# A minibinder for a bacterial MoxR family ATPase

Let's begin with the surface our binder covers. On the target, a bacterial MoxR family ATPase, loops and stretches of helix come together in a patch of mixed charged and hydrophobic side chains.

Here is the target: MTTFCDIVAFAENVRANVAQVIVGKETAIDLLLVTLLCGGHALLEDVPGVGKTMLARALALSLGLDFRRLQCTPDLLPNDVLGVSIYRQGRDAFVLQPGPIFTHILLADEINRATPRTQSALLEAMGEGQVTIDGETRQLHQPFLVLATQNPVEFEGTFPLPEAQLDRFFMQIVLGYPTPEEEARMLQVLEGAHPIGSVGQVVDGGTLPRLQQAIWKVHVETSVREYLIRLANATRQHPELTLGVSPRATLALFRAAQAYAALADREYVIPDDVKTLASPVWRHRLSVRPESMLRGHTADAILQNVLSETLLDLGD

And here is our starting minibinder, 66 residues long: RPGYSRAQRAAMSAQALRNLREALRRGDEELRLEVYKFMVKLSKIATPEEWAELQEDFREIRREFQ

A model of the two together, with the target as the first chain:
């Protein structure tokens, strides 16, 4: 009971603090909070110049956690991500030069511009929470959050992530263009000195593991579990999809719904929690048939069809 | 039966809140789970305004037992 109050307070403090510098991205901030509470990583779908770096930095500052940005290019090598031991003559010893992955929050920009070898290095370290450098295994910081972007246009020089690697991302979060009102407010905030310097720590990010365990206690009624399973099966049977969601993706939505309920100060999941999170948790895990893709049909549109047509049976 | 009257929904909400109080007073986890089952159903049949009010009443009861 008191632990859910802690989750609500944590989220309220983070939202208010980030809002000092980030205008109009309340849904994205809530989805980032869900991702944090689930111990997951996220894909950010953005438009250039929308402020993804500012958002990631504001989040890290709010939590009191280290932040690093990594720009992916075809030149990026695994050692540029993980680090390397180098000999230092003045110390007569090999000294670890840790890579940018040794941080709490990592923004990996345009991950699909890195080669498959470098992608694999990052994504394996994400999954294991550790790296091996020159035969020595080192633990990554905890909590650990990767925010990755992809080039949204399929141009030459990109290396699409395999489906198995996309499945390592808990959620895909869309930042989108600001509304005209939001853009006017953004310009007003930025007219003076850069406001990021005013963002301080408002919560202890070190509490995240305790809060993460607490969301597992949020009740999911059998009728809601069955609804979730029907949704998952509907994606597997949908005529416009070549690949529906895996059992891992079903569990991801289950956990996301629990976290979302906790953020709403509820000890139980309702069907709307599942409906709200289905798209951000599942859309990157689906494969649309080429024929449907050529007609302009998207995974999001297909998911909305699945949500509207799947029976919700709560009993009498 | 989609046709619950406003009075019926209010009576269901009041019963759910009484059962929540009893579950929290006794530490009765089985009764608490029955309350959650009922809240899931109410989330579908209540109007948005009724649901918001029910949620605030639910939270108020929880605060009494903190």
């Amino acid at each position: 009971m008191t632990t859910f109050c802690d989750i609500v307070a944590f989220a309220e403090n983070v939202r208010a603090n980030v809002a000092q510098v980030i205008v109009g991205k309340e849904t994205a901030i809530d989805l980032l909070l869900v991702t944090l509470l689930c111990g997951g990583h996220a894909l950010l779908e953005d438009v250039p110049g929308v402020g993804k770096t500012m958002l990631a930095r504001a989040l890290a500052l709010s939590l009191g956690l280290d932040f690093r940005r990594l720009q992916c290019t075809p030149d990026l090598l695994p050692n540029d991500v993980l680090g390397v031991s180098i000999y230092r003559q003045g110390r007569d010893a090999f000294v670890l030069q840790p890579g940018p992955i040794f941080t709490h929050i990592l923004l990996a920009d345009e991950i699909n511009r890195a080669t498959p070898r470098t992608q694999s290095a990052l994504l394996e370290a994400m999954g294991e929470g550790q790296v091996t450098i020159d035969g020595e295994t080192r633990q990554l910081h905890q909590p650990f959050l990767v925010l990755a972007t992809q080039n949204p246009v399929e141009f030459e020089g990109t290396f699409p992530l395999p489906e198995a690697q996309l499945d390592r991302f808990f959620m895909q979060i869309v930042l989108g263009y600001p509304t005209p009102e939001e853009e006017a407010r953004m310009l007003q905030v930025l007219e003076g000195a850069h406001p990021i310097g005013s963002v301080g720590q408002v919560v202890d990010g070190g509490t995240l593991p305790r809060l993460q365990q607490a969301i597992w206690k949020v009740h999911v009624e059998t009728s809601v579990r069955e609804y979730l399973i029907r949704l998952a099966n509907a994606t597997r049977q949908h005529p416009e999809l070549t690949l529906g969601v895996s059992p891992r993706a079903t569990l991801a939505l289950f956990r996301a719904a629990q976290a979302y309920a906790a953020l709403a100060d509820r000890e139980y999941v309702i069907p709307d929690d599942v409906k709200t999170l289905a798209s951000p948790v599942w859309r990157h895990r689906l494969s649309v048939r080429p024929e449907s893709m050529l007609r302009g049909h998207t995974a999001d549109a297909i998911l909305q069809n699945v949500l509207s047509e799947t029976l919700l049976d709560l009993g009498d | 039966r989609p046709g619950y009257s406003r009075a019926q929904r209010a009576a269901m909400s009041a019963q759910a809140l009484r059962n929540l109080r009893e579950a929290l007073r006794r530490g009765d986890e089985e009764l608490r789970l029955e309350v959650y089952k009922f809240m899931v159903k109410l989330s579908k049949i209540a109007t948005p305004e009724e649901w918001a009010e029910l949620q605030e009443d639910f939270r108020e009861i929880r605060r009494e037992f903190q």

Every structure here is predicted, and every shift in binding is computed from those structures rather than measured.

The binder meets the patch with its second and third helices. Each mutant is made from the current lead, the best design so far, and compared with it. All changes are in the binder.

## Tyr36 to Ala, Phe58 to Ile, Arg62 to His

We start with Tyr36 to Ala, Phe58 to Ile and Arg62 to His. This mutant is predicted to bind far more weakly than the starting design. Originally, Tyr36 lies against the target's His219, Glu267 and Tyr268, Phe58 also meets Tyr268, and Arg62 forms salt bridges with target Asp265 and Glu267. The mutant cannot be placed reliably, and we can't divide the blame among its changes.

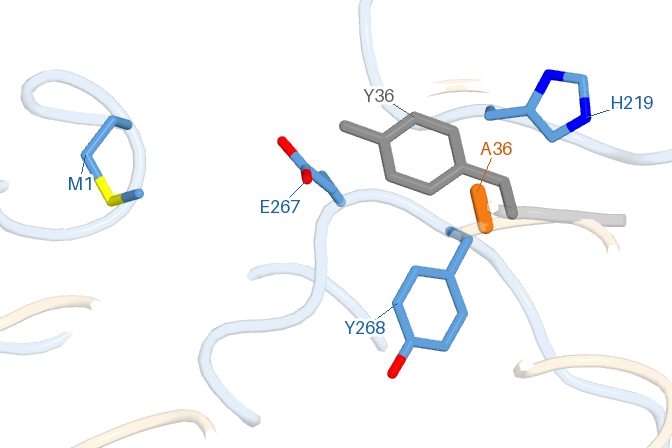
Tyr36 to Ala, with the old side chain gray, the new one orange, and target Met1, His219, Glu267 and Tyr268 blue. In every panel, a dashed line is a polar contact in that particular model; a bond that most other predictions lack is treated as absent in the text.

## Ala10 to Arg, Leu20 to Ile

With Ala10 to Arg and Leu20 to Ile, the modelled binder looks neither better nor worse. Both positions are in the first helix, and neither keeps a contact with the target before or after, which probably explains it. We keep the starting design.

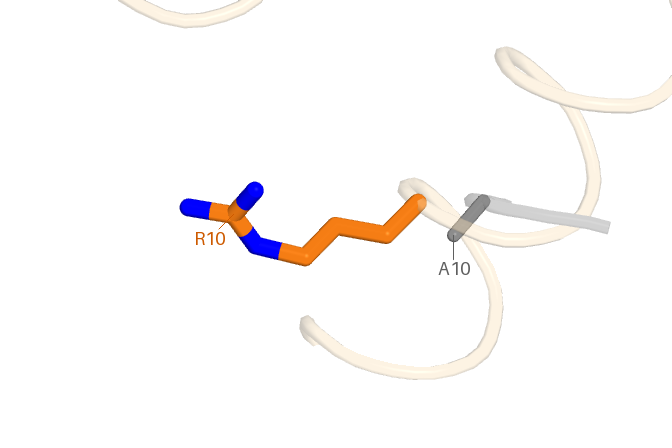
Ala10 to Arg, with no target residue near enough to draw.

## Met39 to Ile, Arg59 to Tyr, Arg62 to His

Together, Met39 to Ile, Arg59 to Tyr and Arg62 to His make predicted binding far worse. In the current lead, Met39 rests against target Tyr268, while both arginines pair with target Asp265. We have no trustworthy structure of the mutant complex, but taking positive charge away from an acidic loop is a plausible cause.

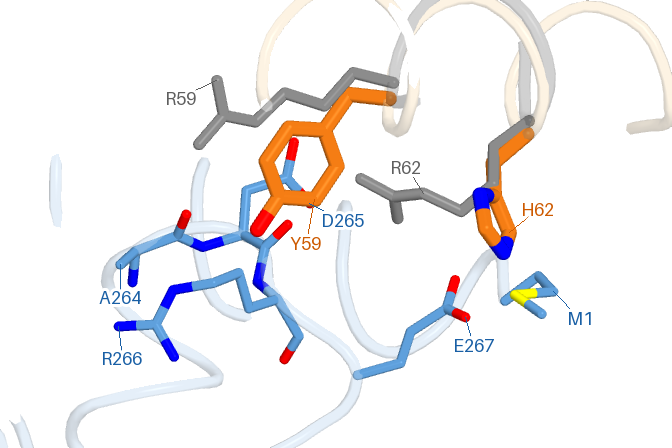
Arg59 to Tyr and Arg62 to His, laid onto the earlier pose near target Ala264, Asp265, Arg266 and Glu267.

## Arg62 to His

The model suggests that Arg62 to His, alone, leaves affinity lower than before. Arginine reaches from the third helix to target Asp265 and Glu267, adding a hydrogen bond to the Asp265 backbone. Histidine, shorter and mostly neutral, only grazes target Met1 and Glu267. New contacts elsewhere, from binder Lys41 to target Leu314 and binder Gln66 to target Met1, apparently don't compensate.

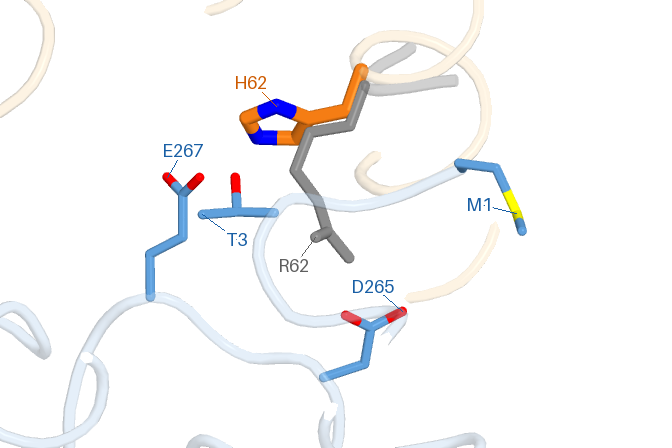
Arg62 to His beside target Met1, Thr3, Asp265 and Glu267.

## Met39 to Glu, Arg62 to Leu

In this binder, Met39 to Glu with Arg62 to Leu sharply reduces computed binding. The new contacts are uncertain, so we reason from the old. Leucine cannot form arginine's salt bridges, and glutamate puts a charge where methionine lies against target Tyr268. Either could contribute.

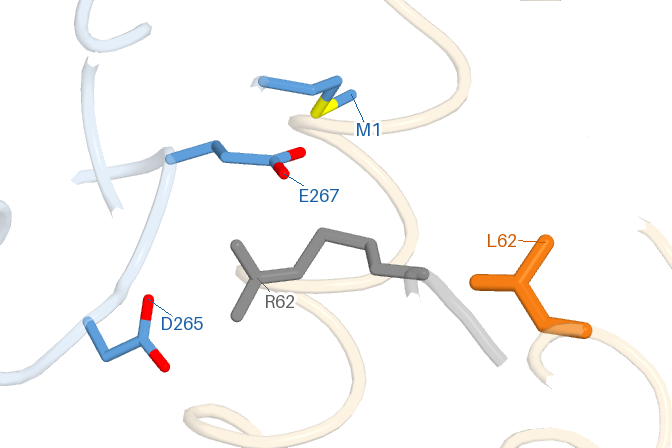
Arg62 to Leu, laid onto the earlier pose beside target Met1, Asp265 and Glu267.

## Tyr36 to Arg, Arg59 to Lys

Now take Tyr36 to Arg and Arg59 to Lys; the binder is expected to bind much less readily. No dependable arrangement of the complex emerges. Position 36 loses the ring that fits against target His219 and Tyr268, and lysine, though positive, may not reproduce arginine's hydrogen bond to the backbone of target Ala264.

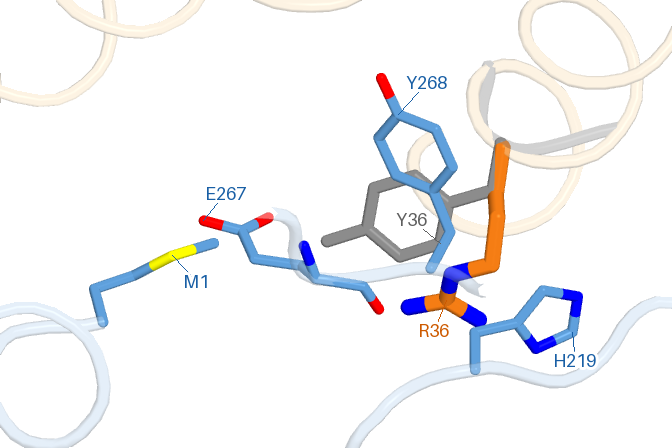
Tyr36 to Arg, laid onto the earlier pose among target Met1, His219, Glu267 and Tyr268.

## Arg32 to Lys, Lys44 to Gly, Phe58 to Leu

Next come Arg32 to Lys, Lys44 to Gly and Phe58 to Leu. This mutant is predicted to bind about as strongly as the current lead. Position 32 trades target Met1 for a faint touch on Glu267, position 44 gives up target Leu312 and Leu314, and position 58 now just brushes target Tyr268. Those original contacts seem dispensable, at least in this combination. We stay with the starting design.

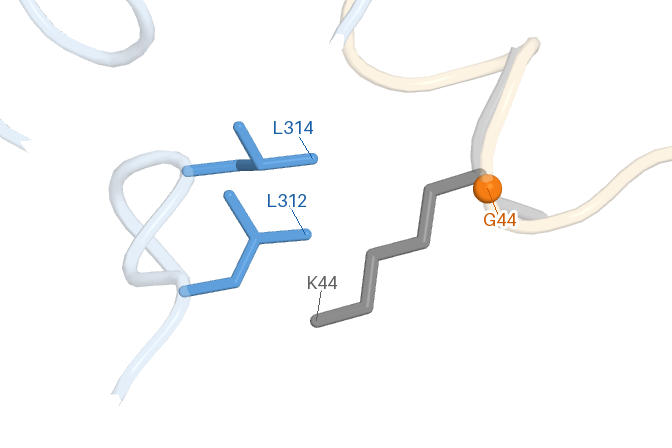
Lys44 to Gly beside target Leu312 and Leu314.

## Arg59 to Pro, Arg62 to Leu, Gln66 to Ser

The mutant with Arg59 to Pro, Arg62 to Leu and Gln66 to Ser looks like a far worse binder in the model. Gln66 has only a light contact with target Cys5 to lose, but the arginines take their salt bridges with them, and proline may disrupt the third helix. That remains inference, since the mutant's placement is unresolved.

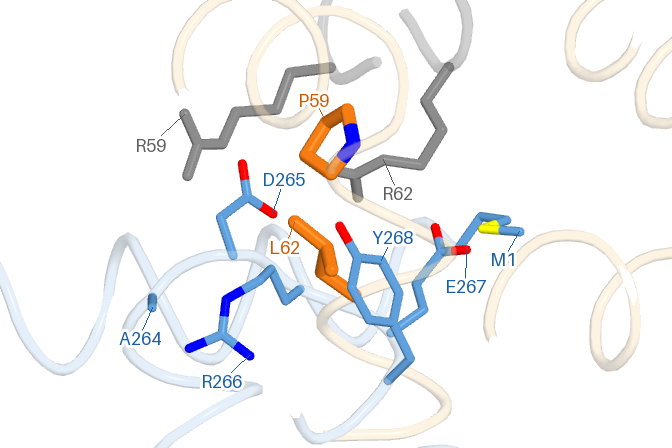
Arg59 to Pro and Arg62 to Leu, laid onto the earlier pose near target Ala264, Asp265 and Glu267.

## Ala46 to Leu, Gln66 to Tyr

Ala46 to Leu and Gln66 to Tyr make the design bind better, according to the prediction. Position 46, in a loop, has no lasting target contact either way. At the binder's end, glutamine skims target Cys5, and the larger tyrosine skims Met1 as well. Such light contacts hardly explain the gain. This mutant becomes the current lead.

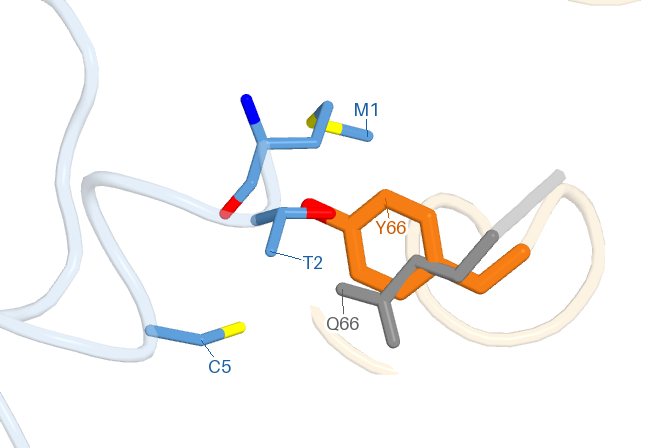
Gln66 to Tyr near target Met1, Thr2 and Cys5.

## Tyr36 to Gln

The model puts affinity far lower after Tyr36 to Gln. Glutamine still meets target Tyr268, but loses the packing against His219 and Glu267 and the hydrogen bond to Glu267. This spot on the second helix seems to need tyrosine's combination of a broad ring and a polar tip.

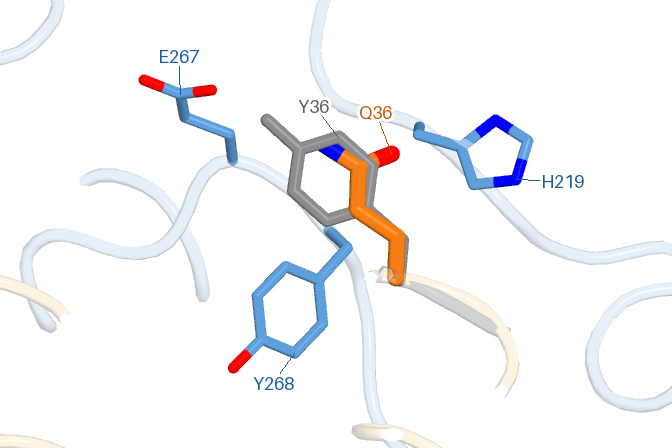
Tyr36 to Gln among target His219, Glu267 and Tyr268.

## Arg59 to Asn

Arg59 to Asn greatly reduces predicted binding. In the current lead, the arginine lies against target Asp265 and forms a salt bridge with it. Asparagine is short and neutral, so losing that pairing is the likely cause, although we can't say with confidence how the mutant sits.

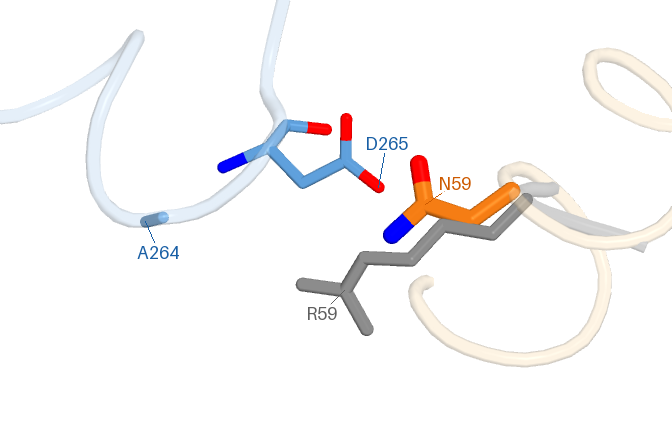
Arg59 to Asn, laid onto the earlier pose beside target Ala264 and Asp265.

## Lys44 to Glu

Now take Lys44 to Glu; the binder is expected to bind more readily. Both side chains lie against target Pro271, Leu312 and Leu314. Lysine pairs with target Asp272 but sits near the like-charged Lys275. Glutamate reverses this, pairing with Lys275 while sitting near Asp272. Each has an attraction and a repulsion, and the balance appears to suit glutamate. We carry it forward.

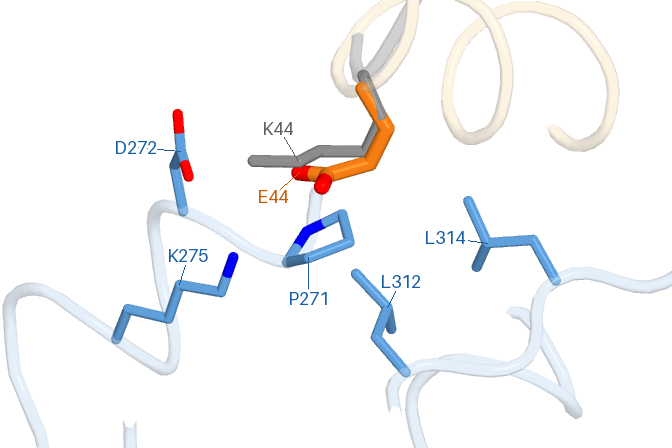
Lys44 to Glu with target Pro271, Asp272, Lys275, Leu312 and Leu314.

## Pro2 to Arg

We turn to Pro2 to Arg. This mutant's computed binding is about as strong as the current lead's. In the binder's opening loop, neither residue holds a contact with the target, which fits the result. The current lead stands.

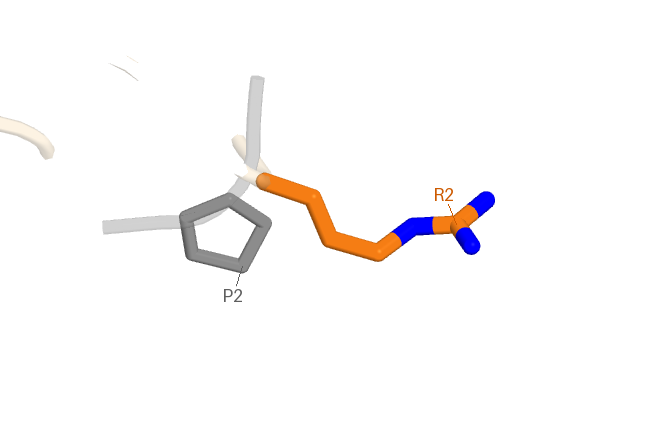
Pro2 to Arg, with no target residue close enough to show.

## Pro2 to Arg, Leu46 to Ala, Glu56 to Arg

Combining Pro2 to Arg, Leu46 to Ala and Glu56 to Arg gives what looks like a better binder in the model. Arg2 now hydrogen-bonds to the backbone of target Leu312 and rests against Leu314, while binder Tyr4 gains a hydrogen bond to target Asp316. Binder Val40 and Gln55 lose some packing, and positions 46 and 56 remain without steady contacts. Remember that Pro2 to Arg alone makes little difference, so we credit the combination, which becomes the current lead.

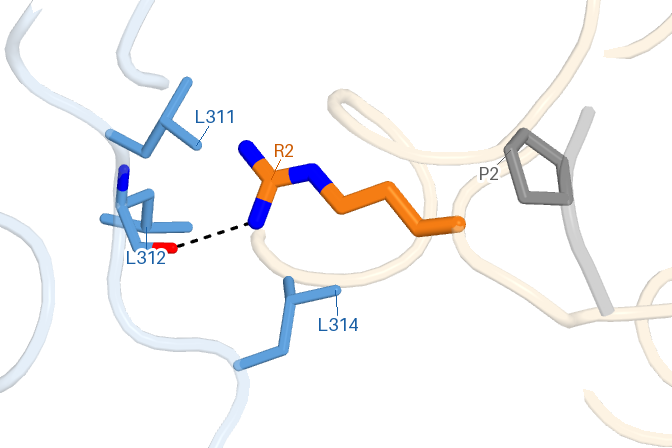
Pro2 to Arg beside target Leu311, Leu312 and Leu314.

## Tyr66 to Gln

Tyr66 to Gln makes no clear difference to predicted binding. Tyrosine lies against target Met1 and Cys5; glutamine meets Thr2 instead. Elsewhere, binder Arg2 loses its contacts while binder Arg32 gains a salt bridge to target Glu267, so the shifts may offset each other. Tyrosine seems unnecessary in this background, but the current lead stays as it is.

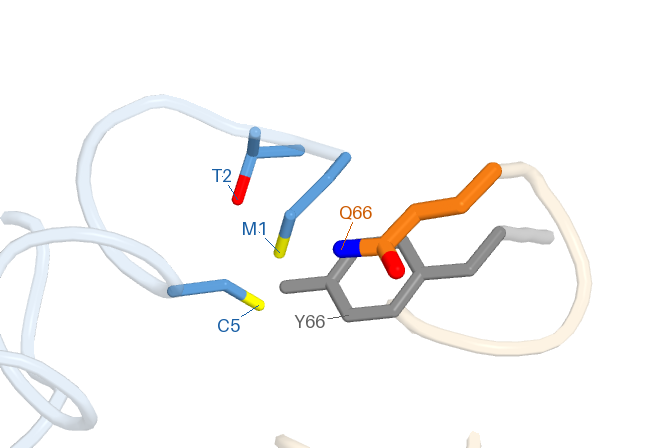
Tyr66 to Gln near target Met1, Thr2 and Cys5.

## What this target wants from a binder

Our best design is the mutant made with Pro2 to Arg, Leu46 to Ala and Glu56 to Arg. It differs from the start by Arg2, Glu44, Arg56 and Tyr66, and is predicted to bind far better, with a confidently modelled interface.

Here is its sequence: RRGYSRAQRAAMSAQALRNLREALRRGDEELRLEVYKFMVKLSEIATPEEWAELQRDFREIRREFY

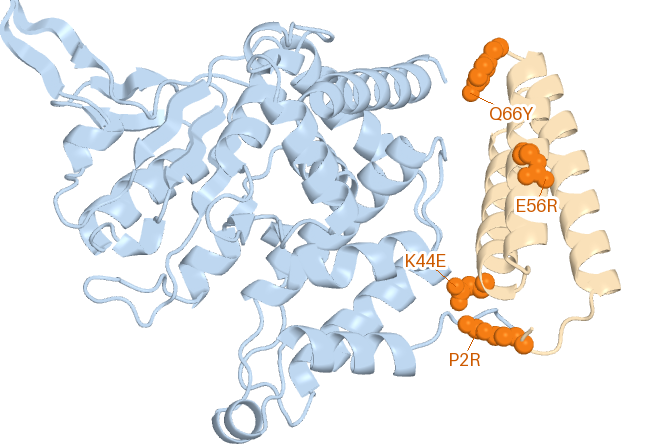
The whole final complex, with the target pale blue, the binder pale orange, and side chains that differ from the start as orange spheres.

The predictions favor a tyrosine at binder position 36, against target His219, Glu267 and Tyr268, and arginines at 59 and 62, facing the acidic loop that carries Asp265 and Glu267. Single changes support each of these. Around them, binder Met39, Val40 and Trp51 supply hydrophobic packing, though none is tested alone.

At position 44, the predictions prefer glutamate, paired with target Lys275, to lysine. They also favor Arg2, near target Leu312 and Leu314, when it comes with Ala46 and Arg56. Positions 10, 20, 32, 58 and 66 appear more tolerant. What they warn against is giving up the tyrosine at 36, or putting shorter, uncharged side chains at 59 and 62.